# Nanobody substitutions against a flavodoxin domain-containing protein

A surface that mixes hydrophobic side chains, carboxylates and exposed backbone poses a chemical problem: a binder must exclude water without leaving polar groups unpaired. Here that surface belonged to a flavodoxin domain-containing protein from a Candidatus Aminicenantes bacterium, and the binder was a 119-residue nanobody. All structures and binding effects were computed and would need confirming by experiment.

Target sequence: MRRRDFFKTSLLAGGSLILAEKSYGLKFFPHPSKHKWAVIFGTRYGSNRDAAIWISEGMGAVADVFDARENPDLSSFDYLIIGSGIYYGRIAEPLEALIKRNVSLFSKKVKAVFVVCGAGGTERANQYLDQLAKLCEAEPAAKRSFPGRITKRLLSPEDFKLLEEFYKKRNQPFEDYDNLIRKDCLQFGEEILKKVSG

Starting nanobody: QVKLEESGGGLVQAGRSLRLSCAASEHIDSFALVGWFRQAPGKERESVAVIVVRIDKTSYADSVKGRFTISRDNAKKTLYLQMNSLKPEDTAVYYCAAKRLMGRNGFSWGQGTQVTVSS

Predicted structure:
Amino acid sequence: MRRRDFFKTSLLAGGSLILAEKSYGLKFFPHPSKHKWAVIFGTRYGSNRDAAIWISEGMGAVADVFDARENPDLSSFDYLIIGSGIYYGRIAEPLEALIKRNVSLFSKKVKAVFVVCGAGGTERANQYLDQLAKLCEAEPAAKRSFPGRITKRLLSPEDFKLLEEFYKKRNQPFEDYDNLIRKDCLQFGEEILKKVSG
Amino acid sequence: QVKLEESGGGLVQAGRSLRLSCAASEHIDSFALVGWFRQAPGKERESVAVIVVRIDKTSYADSVKGRFTISRDNAKKTLYLQMNSLKPEDTAVYYCAAKRLMGRNGFSWGQGTQVTVSS
Repeated sequence: MRRRDFFKTSLLAGGSLILAEKSYGLKFFPHPSKHKWAVIFGTRYGSNRDAAIWISEGMGAVADVFDARENPDLSSFDYLIIGSGIYYGRIAEPLEALIKRNVSLFSKKVKAVFVVCGAGGTERANQYLDQLAKLCEAEPAAKRSFPGRITKRLLSPEDFKLLEEFYKKRNQPFEDYDNLIRKDCLQFGEEILKKVSG
Repeated sequence: QVKLEESGGGLVQAGRSLRLSCAASEHIDSFALVGWFRQAPGKERESVAVIVVRIDKTSYADSVKGRFTISRDNAKKTLYLQMNSLKPEDTAVYYCAAKRLMGRNGFSWGQGTQVTVSS
């Protein structure tokens, strides 16, 4: 059974609310033509799809969201946000391929990167953010890693075996978990707008 | 695709109220972003009020804040704009708009309804 742990994030109403109002910057949402944004994600099991959607919602739904497996034509977008799961130290293969075919476009347009992975939210995940930015040949204004989730019944047999061995070597139980928090992704969307548009 | 149809516009004296309605071909909650925009003669179309549906967050242009209220009734597939304390500056064609999130999306637009505010 999947256990859902929502961290009770202490929203400091007075201070956080004041800062959030100033950083809210939603004037770009109502204006249909200021900048065309896209979020492109690589995912095996959907965590990065959910994060990509929530990031765009935090941006007031201005960014169109694409799965890298669809090989989208991104030439008409002004700014890109790129996110991936991390599978045995590597970026999702369809996203890696898309970036490599279009490095000039990504290097000019990528403004933010994210990863959703087991090490997300820790310093260890910074290496993956750096790897993704380097792959894009970009200097993103915003970068964020998010804690991941595992649903054992959804895993491919190969991934199941590798993760089972990973946890066994660490003498840790191999159990379902979901540490991906929607609010954190919404907040990153707000951060992107603040850092790029403001 | 998505069909949006505005109603409720007309000629009104300054200080009075109007309520605009937008009938959608789909439930409002199926969209990521819905809103009202307006275009005065010789000007660019501007946002008036929007709802980011999945986070239930409303935003208003500064010029209408405190006077206009956007709302929705998902069961009736209808978006509303209550316009109070109307001013001659509010004279415009008002458009309902809706946007999805996954894949390439522009706004879907209604045909517009004229609002004219006389002194």

Numbering ran sequentially along each chain, without an antibody scheme. Every substitution was made in the binder's current lead, initially the starting design.

## 1. V52I + M102I

Binder Val52, in CDR2, lay against target Gly60, while Met102, in CDR3, met target Phe41, Ile53 and Val65. The variant's affinity was estimated to be far lower than the starting design's. Ile52 kept its contact, but Ile102 missed Phe41, perhaps because a shorter, branched side chain could not reach it.

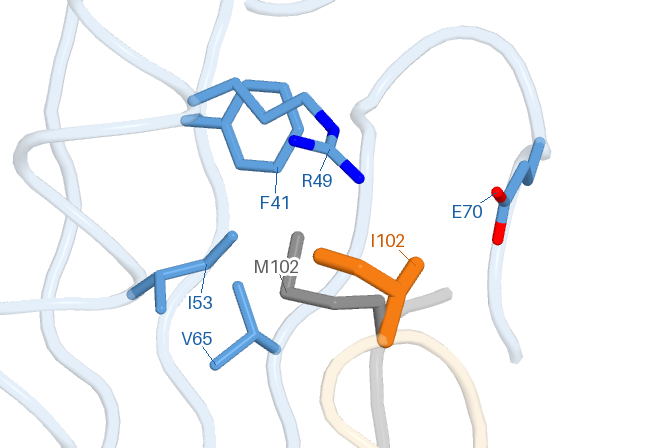
M102I near target Phe41, Ile53 and Val65, with the old side chain gray, the new one orange and target residues blue. Each close-up shows one of several predicted models, with close polar atoms joined by dashes; the text follows the consensus of the predictions, so the two can differ.

## 2. R104N

In CDR3, Arg104 touched target Phe66 and Phe77 and hydrogen-bonded to Ser76 and the Asp73 backbone. Predicted affinity following R104N turned out essentially unchanged, so the lead stood. The binder shifted and Asn104 retained only Phe66, suggesting that arginine's other contacts contributed little.

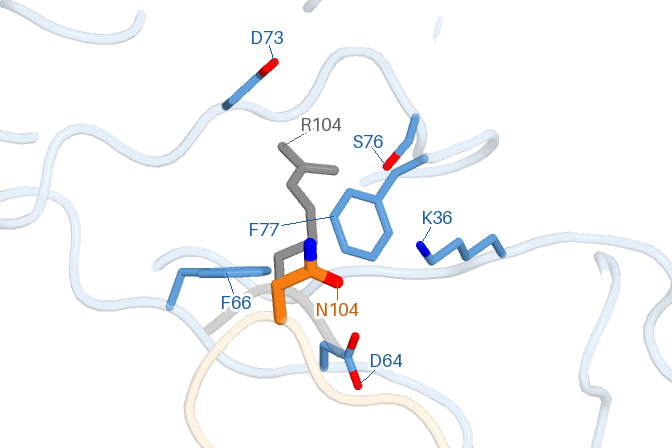
R104N with target Phe66, Asp73, Ser76 and Phe77.

## 3. K57L + G103Y

Lys57 of CDR2 formed a salt bridge with target Glu190, and Gly103 of CDR3 hydrogen-bonded backbone to backbone with target Val65. The variant performed worse in the predictions and was dropped. Leu57 only grazed target Leu26, Tyr103 found no stable partner, and binder Arg104 lost most of its contacts. Losing either the charge pair or the backbone bond could have been responsible.

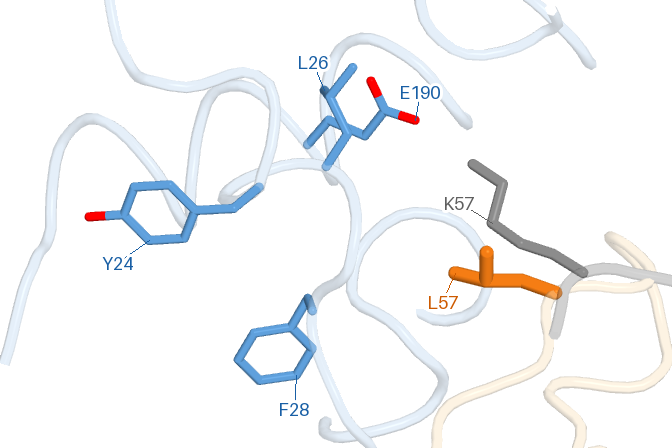
K57L with target Leu26 and Glu190.

## 4. G106S + F107G

Neither Gly106 nor Phe107, both in CDR3, touched the target consistently. The variant's affinity was estimated to be higher, and it became the current lead. Ser106 merely brushed target Asp64, and Gly107 remained unengaged. As the binder repositioned, its Leu33 gained target Pro30, while its Arg104 released Asp73, Ser76 and Phe77. The benefit may have come from an altered loop conformation.

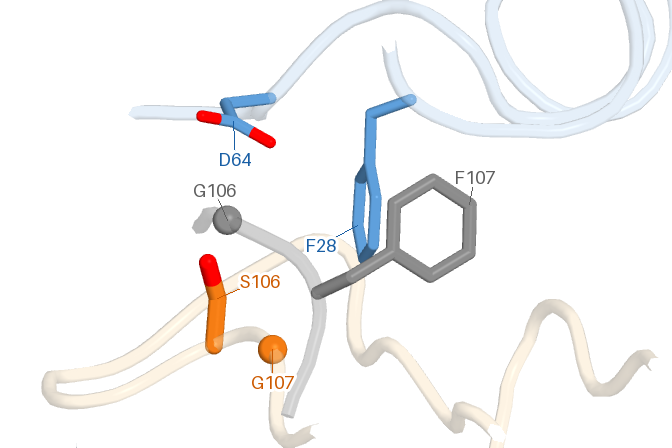
G106S + F107G near target Phe28 and Asp64, with the old binder superimposed on the new pose.

## 5. L33I

Leu33 of CDR1 rested against target Phe29, Pro30 and Ala61. Computed affinity following L33I turned out about the same, and leucine was kept. Ile33 lost Pro30, and binder Lys99 lost hydrogen bonds to the target backbone at Ala61 and Val62. Either aliphatic isomer apparently suited this nonpolar patch.

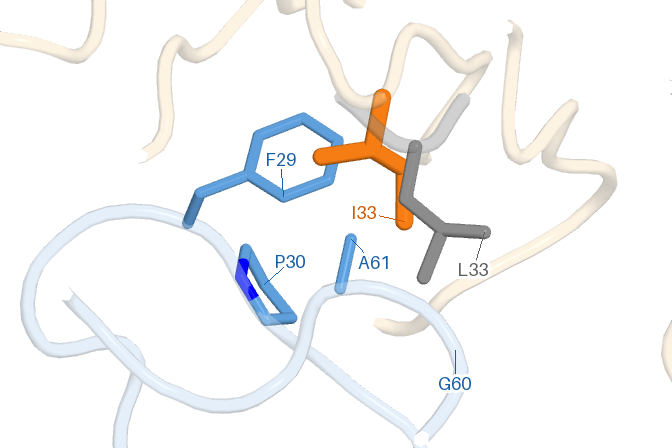
L33I with target Phe29, Pro30 and Ala61.

## 6. L101D

In CDR3, Leu101 contacted target Ile53, Ser56, Ala61 and Val65, also sharing a backbone hydrogen bond with Val65. The variant was predicted to perform worse than the current lead and was discarded. Asp101 retained only Ile53 in a shifted pose. Placing a carboxylate among largely nonpolar groups probably carried a desolvation cost.

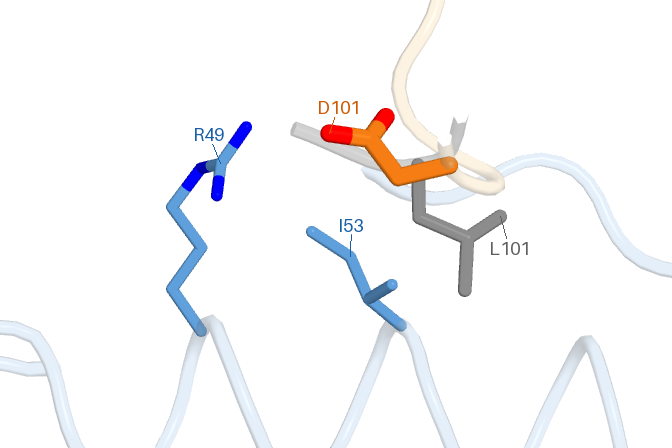
L101D near target Arg49 and Ile53, with the old binder overlaid on the new pose.

## 7. A97F + L101Y

Both substitutions enlarged CDR3 residues: Ala97, which touched target Phe29, and Leu101, beside target Ile53 and Val65. Affinity was estimated to be far lower, leaving the lead in place. Tyr101 kept Ile53 and the Val65 backbone bond, reached target Phe6 and hydrogen-bonded to Glu57. However, Phe97 made no lasting contact, and binder Leu33 left target Pro30 and Ala61. Either ring may have pushed the binder out of position.

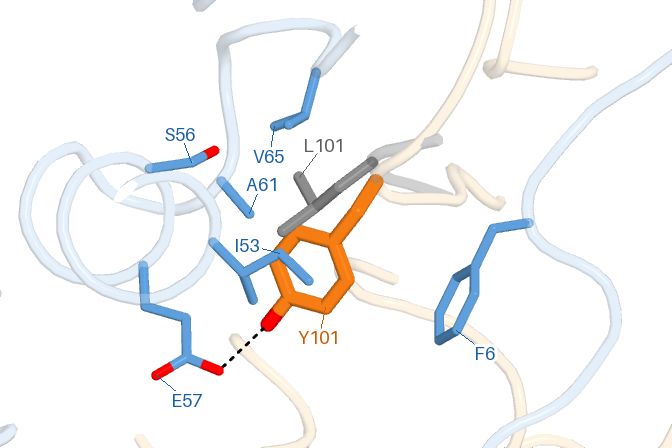
L101Y with target Phe6, Ile53, Glu57 and Val65, the old binder aligned to the new pose.

## 8. L33Y + L101Q

Binder Leu33 covered target Phe29, Pro30 and Ala61, while Leu101 occupied the patch around target Ile53 and Val65. Predicted affinity turned out far lower, and both leucines stayed. The variant could not be placed reliably on the target. Adding polar groups at both hydrophobic contacts was a plausible cause, although their effects were not separated.

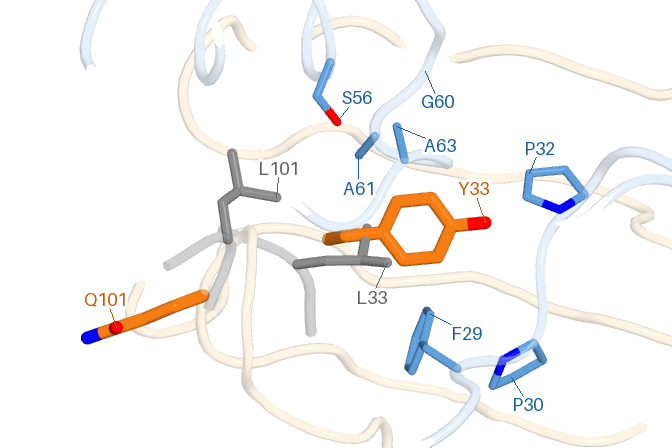
L33Y + L101Q with target Phe29, Pro30, Ser56 and Ala61.

## 9. A32M

Ala32 of CDR1 made only glancing contact with target Ala61. The A32M variant performed better in the predictions and became the current lead. Met32 extended across target Ser56, Glu57 and Ala61, and the adjusted pose let binder Lys99 hydrogen-bond to the target's Ala63 backbone. The long, flexible side chain probably filled space along the helix that alanine had left open.

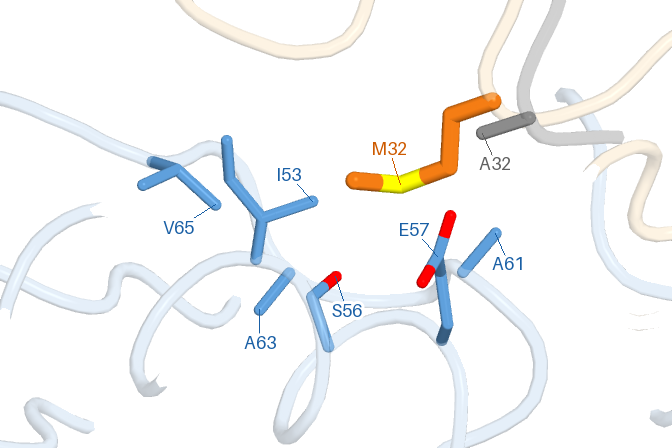
A32M with target Ile53, Ser56, Glu57 and Ala61.

## 10. R54N + R104P

Arg54 of CDR2 formed a salt bridge with target Glu57 and a backbone hydrogen bond to target Arg182. Binder Arg104 had originally contacted target Phe66, Asp73, Ser76 and Phe77. The variant's affinity was estimated to be far below the current lead's, and it was rejected. No credible binding arrangement emerged. Step 2 had tolerated losing Arg104, which cast suspicion on R54N, though proline could also have distorted CDR3.

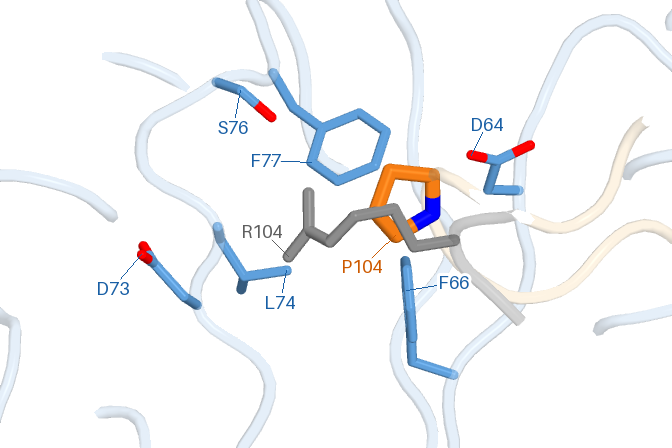
R104P near target Phe66, Asp73, Ser76 and Phe77, with the variant superimposed on the earlier design's pose.

## 11. S108L

Ser108 of CDR3 had no persistent target contact. Computed affinity following S108L was effectively unchanged, and serine was retained. Leu108 also stayed clear of the target, so its added hydrophobic surface presumably had nothing to cover.

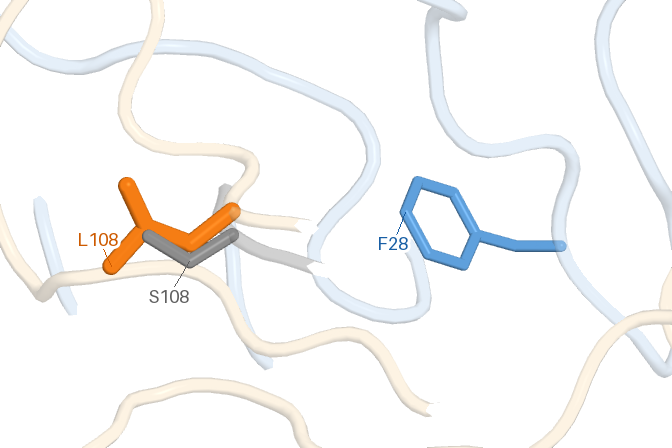
S108L with target Phe28.

## 12. I28T + F31L

Ile28 and Phe31 both lay in CDR1, away from the interface. The variant was predicted to perform better and became the current lead. Neither new residue engaged the target, and in the shifted pose binder Met102 lost target Ile53 and Phe66. The contacts did not explain the gain.

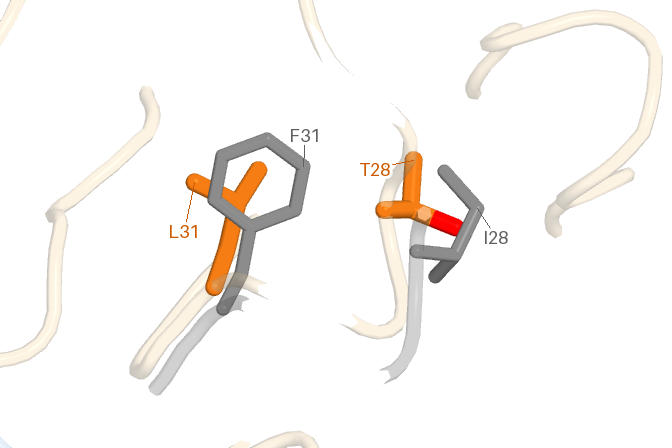
I28T + F31L, with no target residue close enough to be drawn.

## 13. R54G

This step removed the side chain of binder Arg54, which lay along target Glu57 and paired with its charge. Affinity was estimated to be far lower, so arginine stayed. Gly54 preserved the backbone bond to target Arg182 but lost Glu57, and new contacts with target Tyr24 did not compensate. Consistent with step 10, the arginine side chain appeared to anchor CDR2.

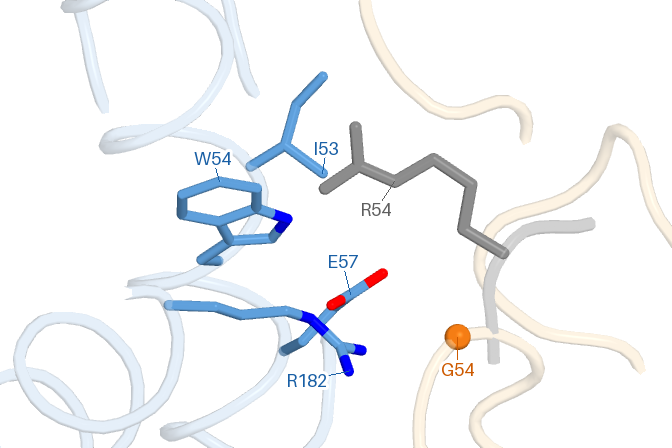
R54G with target Trp54, Glu57 and Arg182.

## 14. I55H

Ile55 of CDR2 sat against target Leu186. Predicted affinity following I55H turned out lower, and the lead was unchanged. His55 instead touched and hydrogen-bonded to target Arg182, while binder Met32 and Leu33 lost contacts. The new polar interaction evidently did not repay the lost hydrophobic packing.

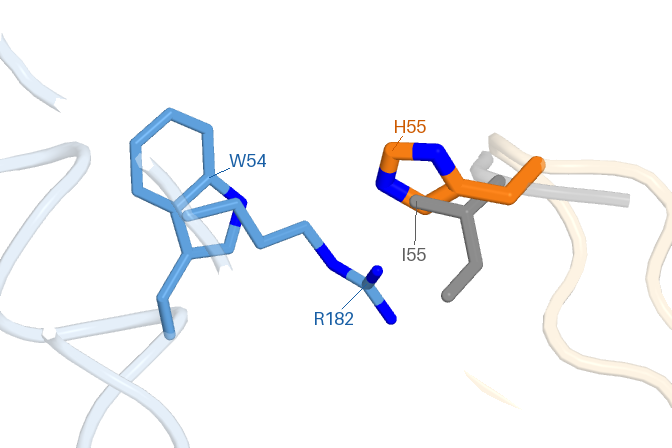
I55H near target Trp54 and Arg182, with the old binder overlaid on the new pose.

## 15. V52I

Binder Val52 now touched both Glu57 and Gly60 of the target. The variant was predicted to perform on par with the current lead and was not adopted. Ile52 kept both contacts. This tolerance, though seen in a later background, pointed to M102I as the likelier cause of the loss in step 1.

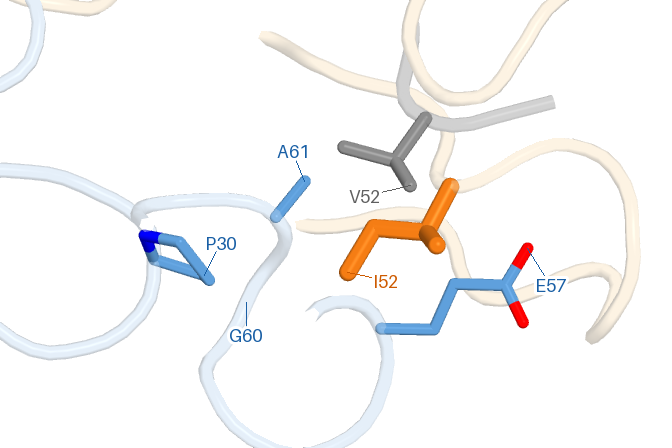
V52I with target Glu57 and Gly60.

## 16. V50I + K99W

Val50 of CDR2 had no regular target contact, whereas Lys99 of CDR3 formed a salt bridge with target Asp64 and hydrogen-bonded to the backbone of Ala61, Val62 and Ala63. Affinity was estimated to be far lower, and the lead was retained. The variant had no dependable bound structure. Tryptophan could not reproduce lysine's charged network, making K99W the likelier cause, although V50I was never tested alone.

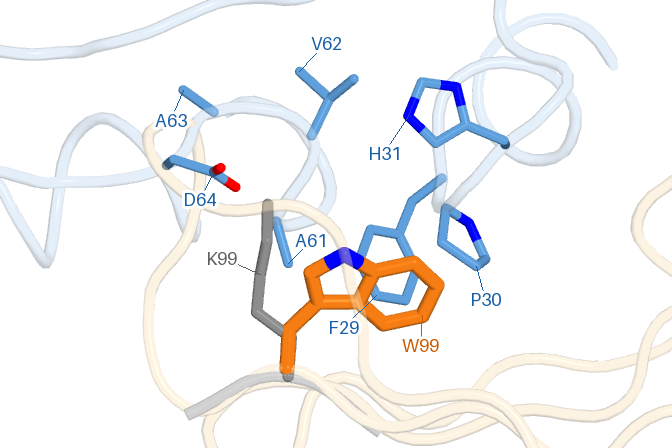
K99W near target Ala61, Val62, Ala63 and Asp64, with the variant aligned to the earlier design's pose.

## Final design and site preferences

The best design came from step 12 and carried I28T + F31L + A32M + G106S + F107G. It had a confidently modelled interface and was predicted to bind far better than the starting nanobody.

Final sequence: QVKLEESGGGLVQAGRSLRLSCAASEHTDSLMLVGWFRQAPGKERESVAVIVVRIDKTSYADSVKGRFTISRDNAKKTLYLQMNSLKPEDTAVYYCAAKRLMGRNSGSWGQGTQVTVSS

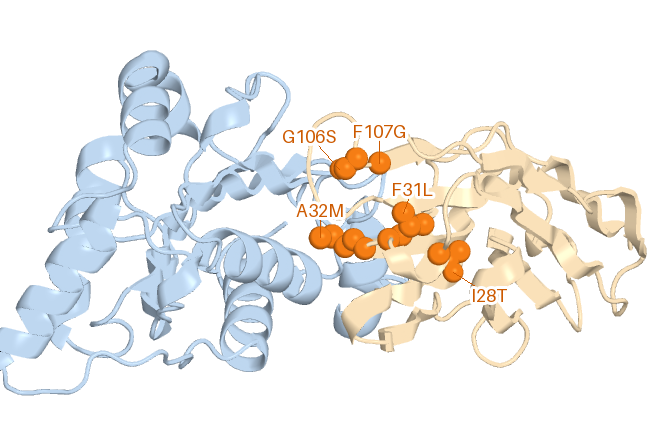
The final complex, with the target pale blue, the binder pale orange and side chains differing from the start as orange spheres.

The predictions favored nonpolar binder side chains over the target's hydrophobic patches: Met32 along the Ile53 to Glu57 helix, leucine or isoleucine at 33 against Ala61, Ile55 against Leu186, Leu101 against Ile53, and Met102 reaching Phe41 and Val65. They also favored two positive charges on the binder, Arg54 for target Glu57 and Lys99 for target Asp64 and the preceding backbone, along with the backbone bond from binder Gly103 to target Val65. Support for binder positions 99, 102 and 103 came only from paired substitutions.

Binder positions 52, 104 and 108 tolerated the single substitutions tried, and loop residues with little or no target contact proved worth varying. The predictions argued against removing either anchoring charge, shortening Met102, or placing polar or bulky aromatic side chains at binder positions 33, 55 and 101, even where they offered a new hydrogen bond.